The starting design is an antibody Fv, a heavy and a light chain, aimed at a protease inhibitor I42 family protein from Oceanirhabdus seepicola. Every structure and every verdict on binding here is computed; nothing is measured at the bench. Residues are numbered straight along each chain.

Target sequence: MCEKYLKEKKGTISILPFIPYYLKVGEDFVIELKENHFSSFRWHLSNYDRDLISLISKKSFDLAPIHILGRKHIVIWKFRSFYYGKITLQFNLYRSWEGINSSVEKLIYYITII

Starting design: VH: QVQLTESGPGLVAPSQSLSITCTVSGFSLASKNVHWVRQPPGKGLEWLVVIESDGSTYYNSALKSRLSISKDNSKSQVFLKMNSLQTDDTAMYYCARLGPTGYWGQGTTLTVSS VL: DIELTQSPATLSVTPGDSVSLSCRASQSVYSLLHWYQQKSHESPRLLIKYASERMSGIPSRFSGSGSGTDFTLSINSVETEDFGMYFCQQSYSREPTFGGGTKLEIK

The two are predicted to dock like this:
């Protein structure tokens, strides 16, 4: 798994929630989110300023051996900037059929493209 | 659904001022940037100005002495003013959300003629 | 500001021909070069973002290449619906300038 995971992150900046980041226009950044493979809880991205950034890939990587109960996987959300400005990205953890009002966790990412 | 609609005077005499309004729906001006772009008949596109979600403005440096932009978030309107009009200001004027989503108004024609 | 020079100004072709449109920037814009199509009496439509990434719904006969200062839009086997104007646009600078355009017309 390590090779494909590392390739996806190459040339990108990993950002953390709740911490403001200042990135240059044209830089790629990634948000890494953990999901339990055996649960139905998934991260969902709320509306964001699609004029300023594009989601260019969303890929899942299993970091545990196949037969381990309760194993987790990492979902990499990769973005590329289009123009200058402030962006807030909000992720909520919920079961897709229950909707955002059932969210059990929220992460907020603050990005300014300079 | 996102819409931008330009309205303007159509015909203006040389040396007069232009005022054009962009009325938006389906999004908040407090959360999105709006650009003005013009296109002379049979010619290319010329970027004029942006008013950003926070009210910051940036002007085409060649035209900035004649341009001003403002907005009223509560009315969902963006206002473009251009002074000292000449015949080569004759063009289609667009308001747009530049970026990967690519929302453009239908444009409004300005003719500057004596 | 960053000047974008498009060539040729006009391409006259027969449907089925393959064509290449050029855009050259006065300084590096890295990959922040985007291609628009504009049909007669319509607003521009984004075809290609980031020099080479086709927008959703754009036919695979459209492709983009290049980085830095030299960029190419290619149309393989032009169809009658492809005639119109094509513009490049850079978003590297705060003033997001456009090229002068290439007109694709029927021979």
């Amino acid at each position: 798994m390590c090779e494909k995971y590392l390739k996806e992150k190459k040339g990108t900046i990993s950002i953390l929630p709740f911490i403001p980041y200042y990135l240059k226009v044209g830089e790629d950044f990634v948000i890494e989110l953990k999901e339990n493979h055996f649960s139905s809880f998934r991260w969902h991205l709320s509306n964001y300023d699609r004029d300023l950034i594009s989601l260019i890939s969303k890929k899942s990587f299993d970091l545990a051996p196949i037969h381990i109960l309760g194993r987790k996987h990492i979902v990499i959300w990769k973005f590329r900037s289009f123009y200058y400005g402030k962006i807030t990205l909000q992720f909520n953890l919920y079961r897709s059929w229950e909707g955002i009002n059932s969210s059990v966790e929220k992460l907020i990412y603050y990005i300014t493209i300079i | 659904q996102v819409q931008l609609t330009e309205s303007g005077p159509g015909l203006v005499a040389p040396s007069q001022s232009l005022s054009i309004t962009c009325t938006v729906s389906g999004f908040s001006l407090a959360s999105k940037n709006v650009h003005w772009v013009r296109q002379p008949p049979g010619k290319g596109l010329e970027w004029l100005v942006v008013i950003e979600s926070d009210g910051s403005t940036y002007y085409n440096s060649a035209l900035k002495s004649r341009l001003s932009i403002s907005k009223d978030n509560s009315k969902s309107q963006v206002f473009l003013k251009m002074n000292s009009l000449q015949t080569d200001d004759t063009a289609m004027y667009y308001c747009a959300r530049l970026g990967p989503t690519g929302y453009w108004g239908q444009g409004t024609t300005l003719t500057v003629s004596s | 500001d960053i000047e974008l020079t498009q060539s040729p100004a006009t391409l006259s072709v027969t449907p089925g021909d393959s064509v290449s449109l050029s855009c050259r920037a006065s300084q590096s814009v890295y990959s922040l070069l985007h291609w628009y199509q504009q049909k007669s009496h319509e607003s521009p439509r984004l075809l290609i973002k980031y020099a080479s990434e086709r927008m959703s719904g754009i036919p695979s006969r459209f492709s983009g290449s290049g980085s830095g200062t030299d960029f190419t839009l290619s149309i393989n086997s032009v169809e009658t619906e492809d005639f119109g104007m094509y513009f490049c646009q850079q978003s590297y600078s705060r003033e997001p300038t456009f090229g002068g355009g290439t007109k694709l017309e029927i021979k």

How does this design sit? Both chains meet the target on a surface made of strands and loops. The heavy chain covers the loop around target D51: heavy R97 forms a salt bridge with D51, heavy T101 hydrogen-bonds to it, and heavy P100 rests against D51 and F82. The light chain covers target R80 to Y84. Light Y50 lies over S54, R80, S81 and F82, light E53 pairs its charge with R80, and light Y92 and R94 bond through their backbones to Y84 and Y83. Heavy H35 and light P96 also touch Y83. This is the first incumbent, and each variant below is judged against the incumbent of its moment.

If Y to L at position 50 and R to H at position 94, both in the light chain, went into the binder, would the complex be more or less stable? Less stable, by prediction, so the incumbent stays. Light Y50 gives hydrogen bonds to target S54 and to the backbone of R80 and S81, as well as broad contact. L can make none of those bonds, a likely part of the cost. Light R94 touches target Y84 with its side chain, but its bond to Y83 comes from the backbone. The model gives no dependable placement for the variant, and the two replacements are not separated.

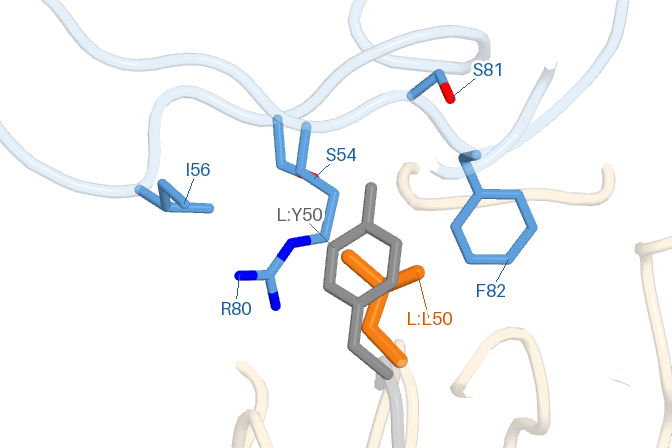
Light Y50L, laid onto the earlier design's pose, with the old side chain in gray, the new one in orange and target residues S54, I56, R80, S81 and F82 in blue. Only one of the repeated predictions is pictured each time, with dashes for its possible hydrogen bonds; a bond that most other predictions lack is treated as absent in the text.

Should H to V at heavy position 35 be considered a gain-of-binding variant? No, it is predicted to lose binding, and the incumbent is kept. Heavy H35 lies against the ring of target Y83. V is smaller and has no ring, so it probably makes a poorer partner for a tyrosine. This replacement stands alone, so the predicted loss belongs to it, although the new contacts cannot be read reliably.

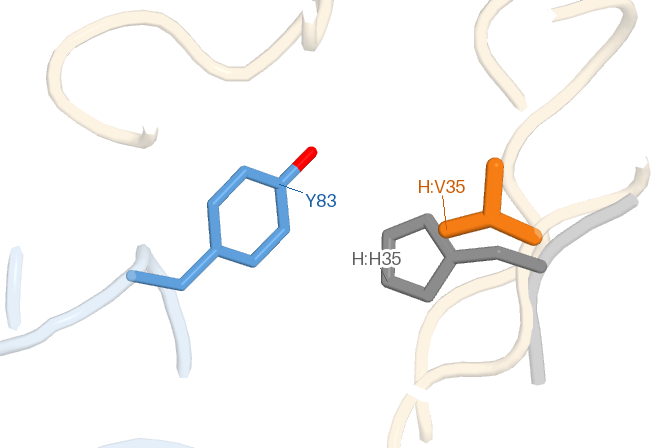
Heavy H35V, laid onto the earlier design's pose, beside target residue Y83.

Would you expect L to F at position 32 and E to D at position 53, both in the light chain, to destabilise the complex? Yes, it is predicted to be destabilised, and the incumbent is unchanged. Light L32 touches target V25 and G26, while light E53 holds a salt bridge with target R80. D keeps the negative charge on a shorter side chain, which may reach R80 less well. The variant's interface is too uncertain to show whether that happens, or which replacement matters more.

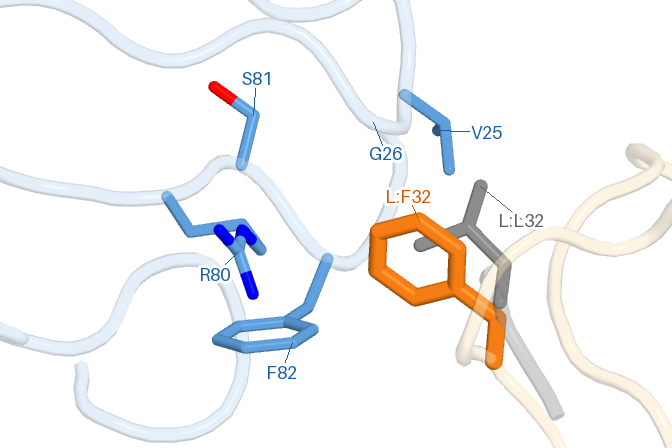
Light L32F near target residues V25, G26, R80, S81 and F82.

Compare the variant with G to S at heavy position 99 and E to G at light position 53 with the incumbent: which is predicted to bind more tightly? The incumbent, which therefore stays. Heavy G99 only grazes target D51 and F82. Light E53 has more to lose, because G has no side chain and cannot pair with the positive charge of target R80. That is a reasonable suspect, but the heavy-chain replacement came along with it and the modelled contacts are not trustworthy.

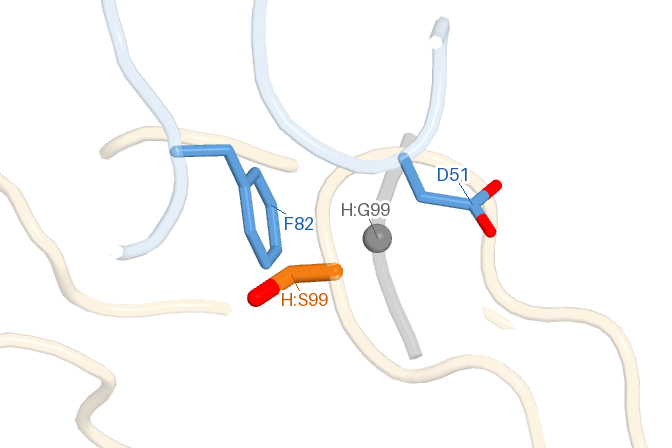
Heavy G99S, laid onto the earlier design's pose, with target residues D51 and F82.

If T to D at heavy position 101 and K to R at light position 49 went into the binder, would the complex be more or less stable? Less stable, according to the prediction, and the incumbent holds. Heavy T101 hydrogen-bonds to target D51 and touches R50. Placing a second acid beside D51 probably invites repulsion. Light K49 hydrogen-bonds to target S54, and R keeps its positive charge, so charge gives no reason to blame that half. No clear pose emerges to settle the matter.

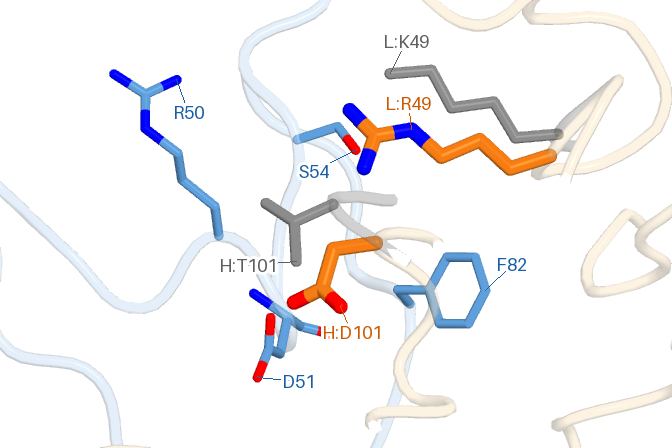
Heavy T101D and light K49R, laid onto the earlier design's pose, with target residues R50, D51, S54 and F82.

Should Y to S at position 50 together with Y to W at position 92, both in the light chain, be considered a gain-of-binding variant? No, binding is predicted to be about neutral, and the incumbent is retained. Light S50 keeps only its contact with target F82, giving up those with S54, R80 and S81. Light W92 still touches target V25 and keeps its backbone bond to Y84. Elsewhere, heavy D54 gains a salt bridge with target K86 and heavy N33 a bond to the backbone of Y84, which may offset the loss at position 50.

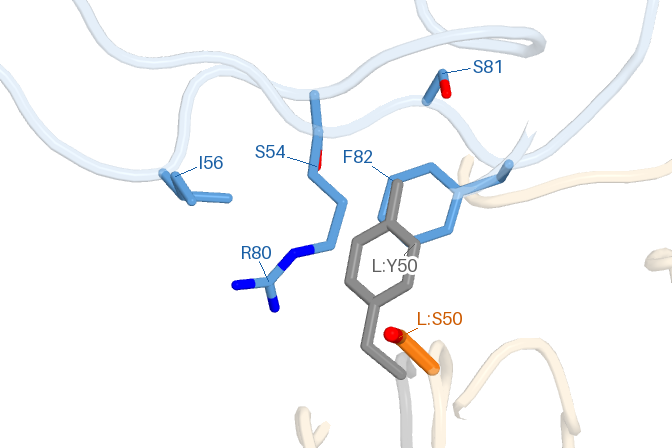
Light Y50S near target residues S54, I56, R80, S81 and F82.

Would you expect S to D at position 31 and P to N at position 100, both in the heavy chain, to destabilise the complex? No, it is predicted to be stabilised, and this variant becomes the incumbent. Heavy P100 has only packing contacts with target D51 and F82. Heavy N100 keeps F82 and adds hydrogen bonds to S54 and to the backbone of R50 and I53, plus a backbone-to-backbone bond with D51. A polar side chain plausibly suits this polar loop better. Heavy D31, like S31, scarcely meets target D49, so its share is unclear.

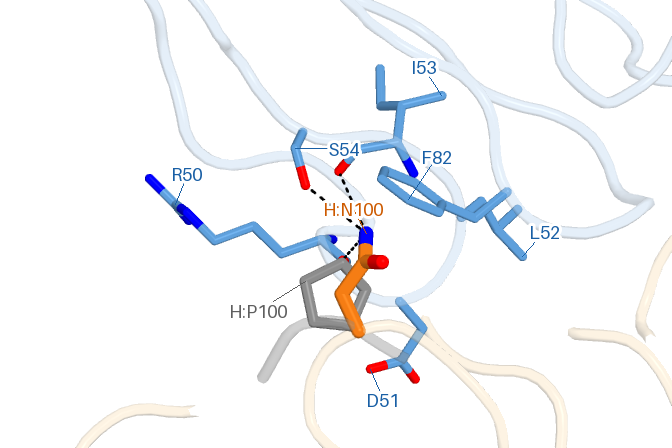
Heavy P100N with target residues R50, D51, L52, I53, S54 and F82.

Compare the variant with E to F at heavy position 52 and Y to H at light position 50 with the incumbent: which is predicted to bind more tightly? The incumbent, so neither replacement is carried forward. The contacts do not explain this. Heavy F52 now lies against target Y84, where E52 only brushed Y84 and G85, and light H50 touches R80 and F82 just as Y50 did.

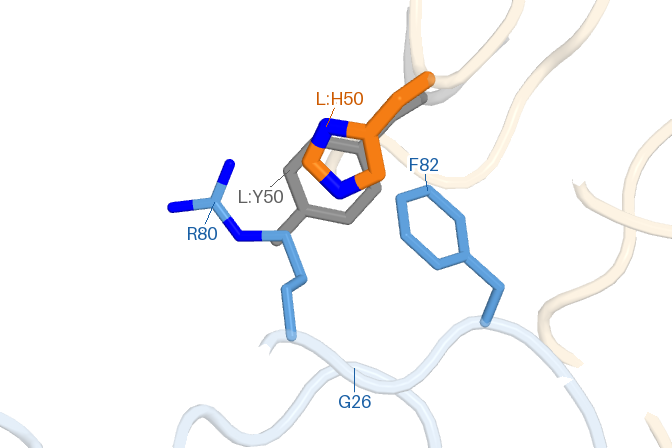
Light Y50H with target residues G26, R80 and F82.

If D to R at position 31 and E to S at position 52, both in the heavy chain, went into the binder, would the complex be more or less stable? Less stable, the prediction says, and the incumbent remains. Heavy R31 grazes target D49 as D31 did, although opposite charges might have been expected to help. Heavy S52 loses even the light touch on Y84 and G85. Light Q89 also drops a hydrogen bond to target Y83, while heavy H35 and light P96 regain contact with that residue. The balance gives no clear cause.

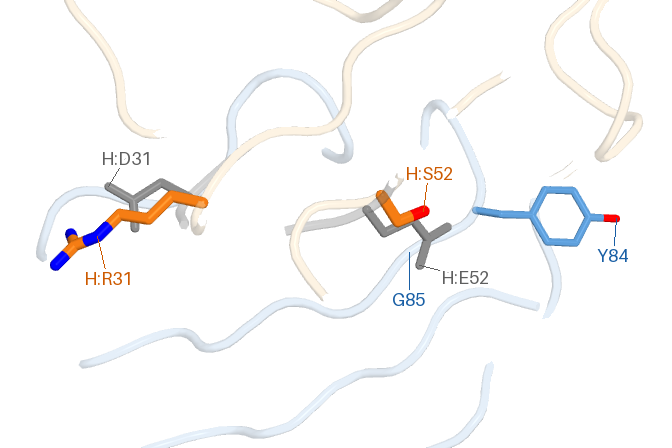
Heavy D31R and E52S, with target residues Y84 and G85.

Should E to L at heavy position 52 with Y to G at light position 92 be considered a gain-of-binding variant? No, it is predicted to lose binding by a large margin, and the incumbent stays. Light Y92 bonds through its backbone to target Y84; G92 loses that bond and merely skims the residue. Heavy L52 gains no firm contact either, and the salt bridge from heavy D54 to target K86 disappears. The lost anchor at position 92 may weigh heavily, but the pair cannot be split.

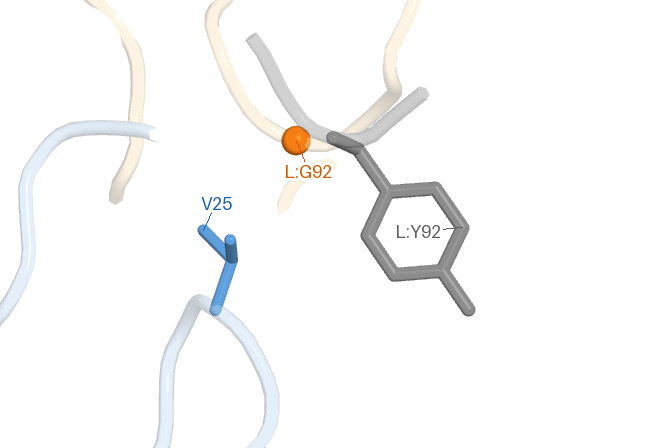
Light Y92G near target residue V25.

Would you expect N to R at heavy position 100 and L to F at light position 32 to destabilise the complex? Yes, destabilisation is predicted, and the incumbent is kept. Heavy R100 still touches target D51, S54 and F82, but all of N100's hydrogen bonds are gone. A positive charge near target R50 is probably unwelcome too. Light F32 keeps the contacts of L32, while light E53 loses its salt bridge with R80. The two replacements remain entangled.

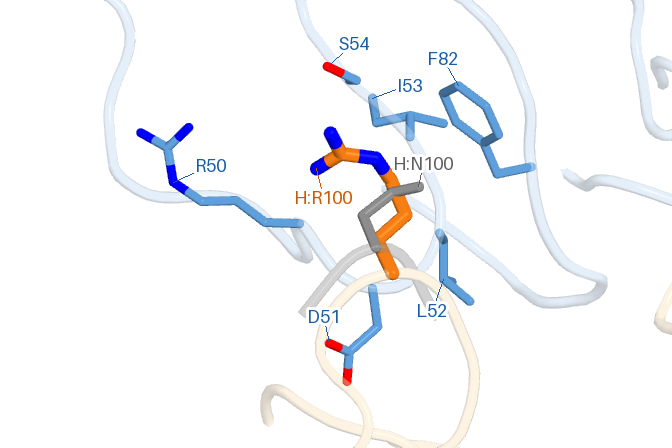
Heavy N100R with target residues R50, D51, L52, I53, S54 and F82.

Compare the variant with E to F at heavy position 52 and S to T at light position 91 with the incumbent: which is predicted to bind more tightly? The variant, which becomes the new incumbent. Heavy F52 now packs against target Y83 and Y84, plausibly because an aromatic ring suits two tyrosines better than an acid does. Light T91 keeps the bond to the backbone of F82. The heavy D54 salt bridge with K86 is lost, yet the prediction still improves. Neither replacement is tested alone.

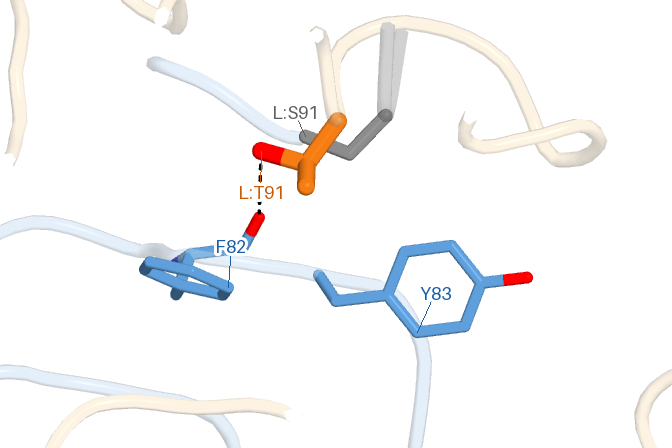
Light S91T with target residues F82 and Y83.

If Y to G at position 30 and L to S at position 32, both in the light chain, went into the binder, would the complex be more or less stable? More stable, by prediction, and the variant is carried forward. This is surprising locally: position 30 touches nothing before or after, and S32 only grazes target V25 and G26, where L32 packed. Heavy N100 shifts its bonding from target R50 to D51 and regains F82, which may help, but the contacts do not show why these replacements cause it.

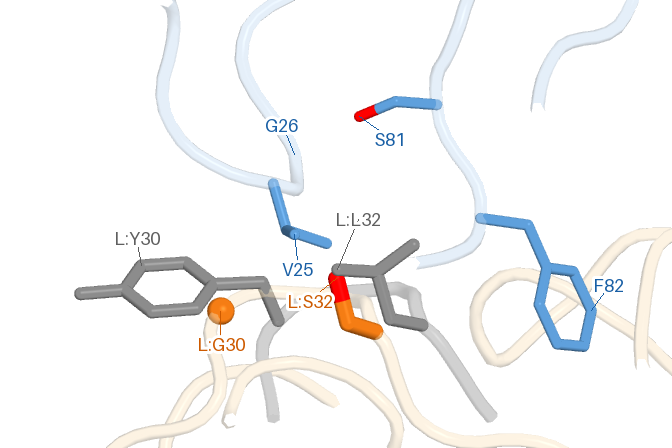
Light Y30G and L32S near target residues V25, G26, S81 and F82.

Should Y to H at light position 50, now on its own, be considered a gain-of-binding variant? Yes, it is predicted to gain binding, and it joins the incumbent. Light H50 gives up Y50's bond to the backbone of target R80 but bonds to the R80 side chain, and it touches G26 and F82. H is smaller than Y yet still polar and aromatic, which may suit this spot in the present surroundings. The same replacement was in a losing pair earlier, so its value seems to depend on context.

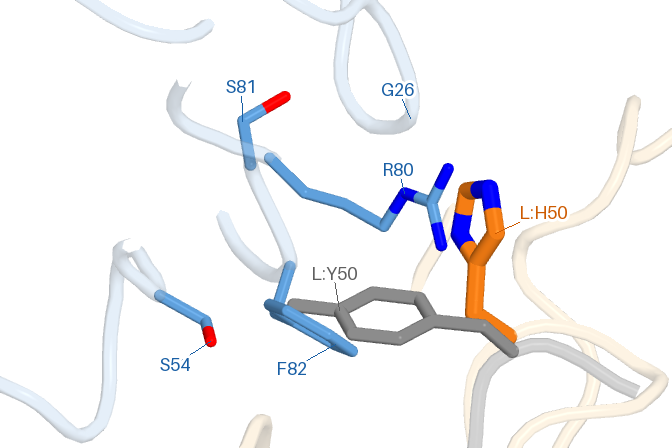
Light Y50H with target residues G26, S54, R80, S81 and F82.

Would you expect S to V at light position 32 to destabilise the complex? No, stability is predicted to stay about the same, and the incumbent is not replaced. Light V32 packs on target V25 and F82, as a greasy side chain can, but light H50 loses its contact with G26. The exchange may roughly cancel out.

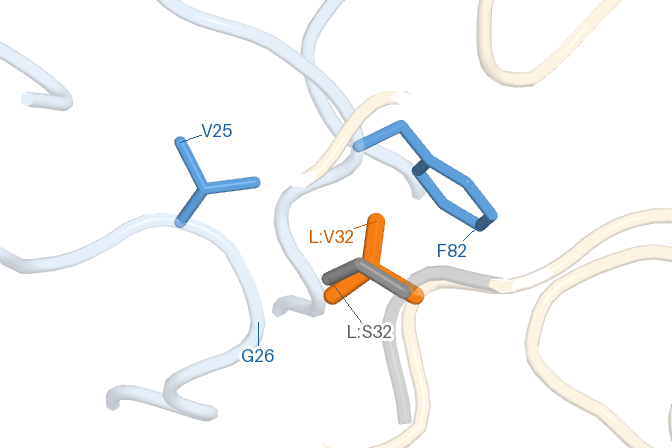
Light S32V with target residues V25, G26 and F82.

Which design finishes as the overall best? The one carrying D31, F52 and N100 in the heavy chain and G30, S32, H50 and T91 in the light chain. It is predicted to bind far better than the starting design.

Final design: VH: QVQLTESGPGLVAPSQSLSITCTVSGFSLADKNVHWVRQPPGKGLEWLVVIFSDGSTYYNSALKSRLSISKDNSKSQVFLKMNSLQTDDTAMYYCARLGNTGYWGQGTTLTVSS VL: DIELTQSPATLSVTPGDSVSLSCRASQSVGSSLHWYQQKSHESPRLLIKHASERMSGIPSRFSGSGSGTDFTLSINSVETEDFGMYFCQQTYSREPTFGGGTKLEIK

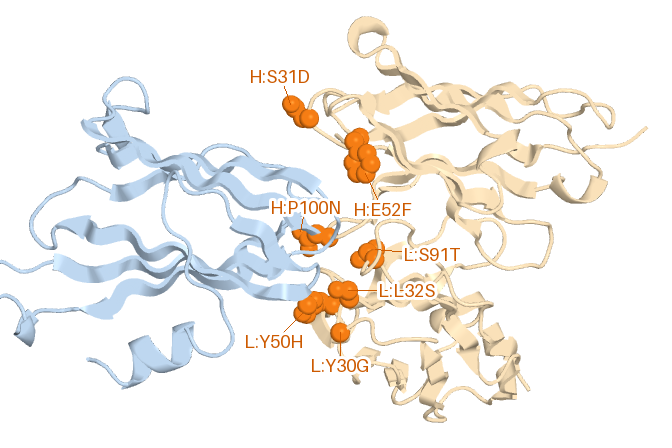
The whole final complex, with the target in pale blue, the binder in pale orange and the side chains that differ from the start as orange spheres.

What, then, does this target want from a binder? Around target D51, the predictions favor a positive charge at heavy 97 and a small polar side chain at heavy 100, where N fares better than P or R, though always alongside another replacement. Heavy T101 keeps a hydrogen bond to D51; an acid there looks risky.

Over target Y83 and Y84, they favor H at heavy 35 rather than V, and an aromatic ring at heavy 52, provided its partners suit it. S and L at 52 appear only in losing pairs. Light Y92 and R94 add backbone bonds here, and G at 92 is best avoided, with the caveat that it was tested in a pair.

At target R80, they favor an acid at light 53, with E preferred over D or G in paired tests, and a polar ring at light 50. L at 50 does poorly in its pair, and H helps only in the later setting. T at light 91 keeps a useful bond to F82.

Light 32 needs no large greasy group: S and V look equivalent, while F appears only in losing pairs. The broader lesson is to match charge and ring to the target residue being faced, and to retest a replacement when its surroundings change.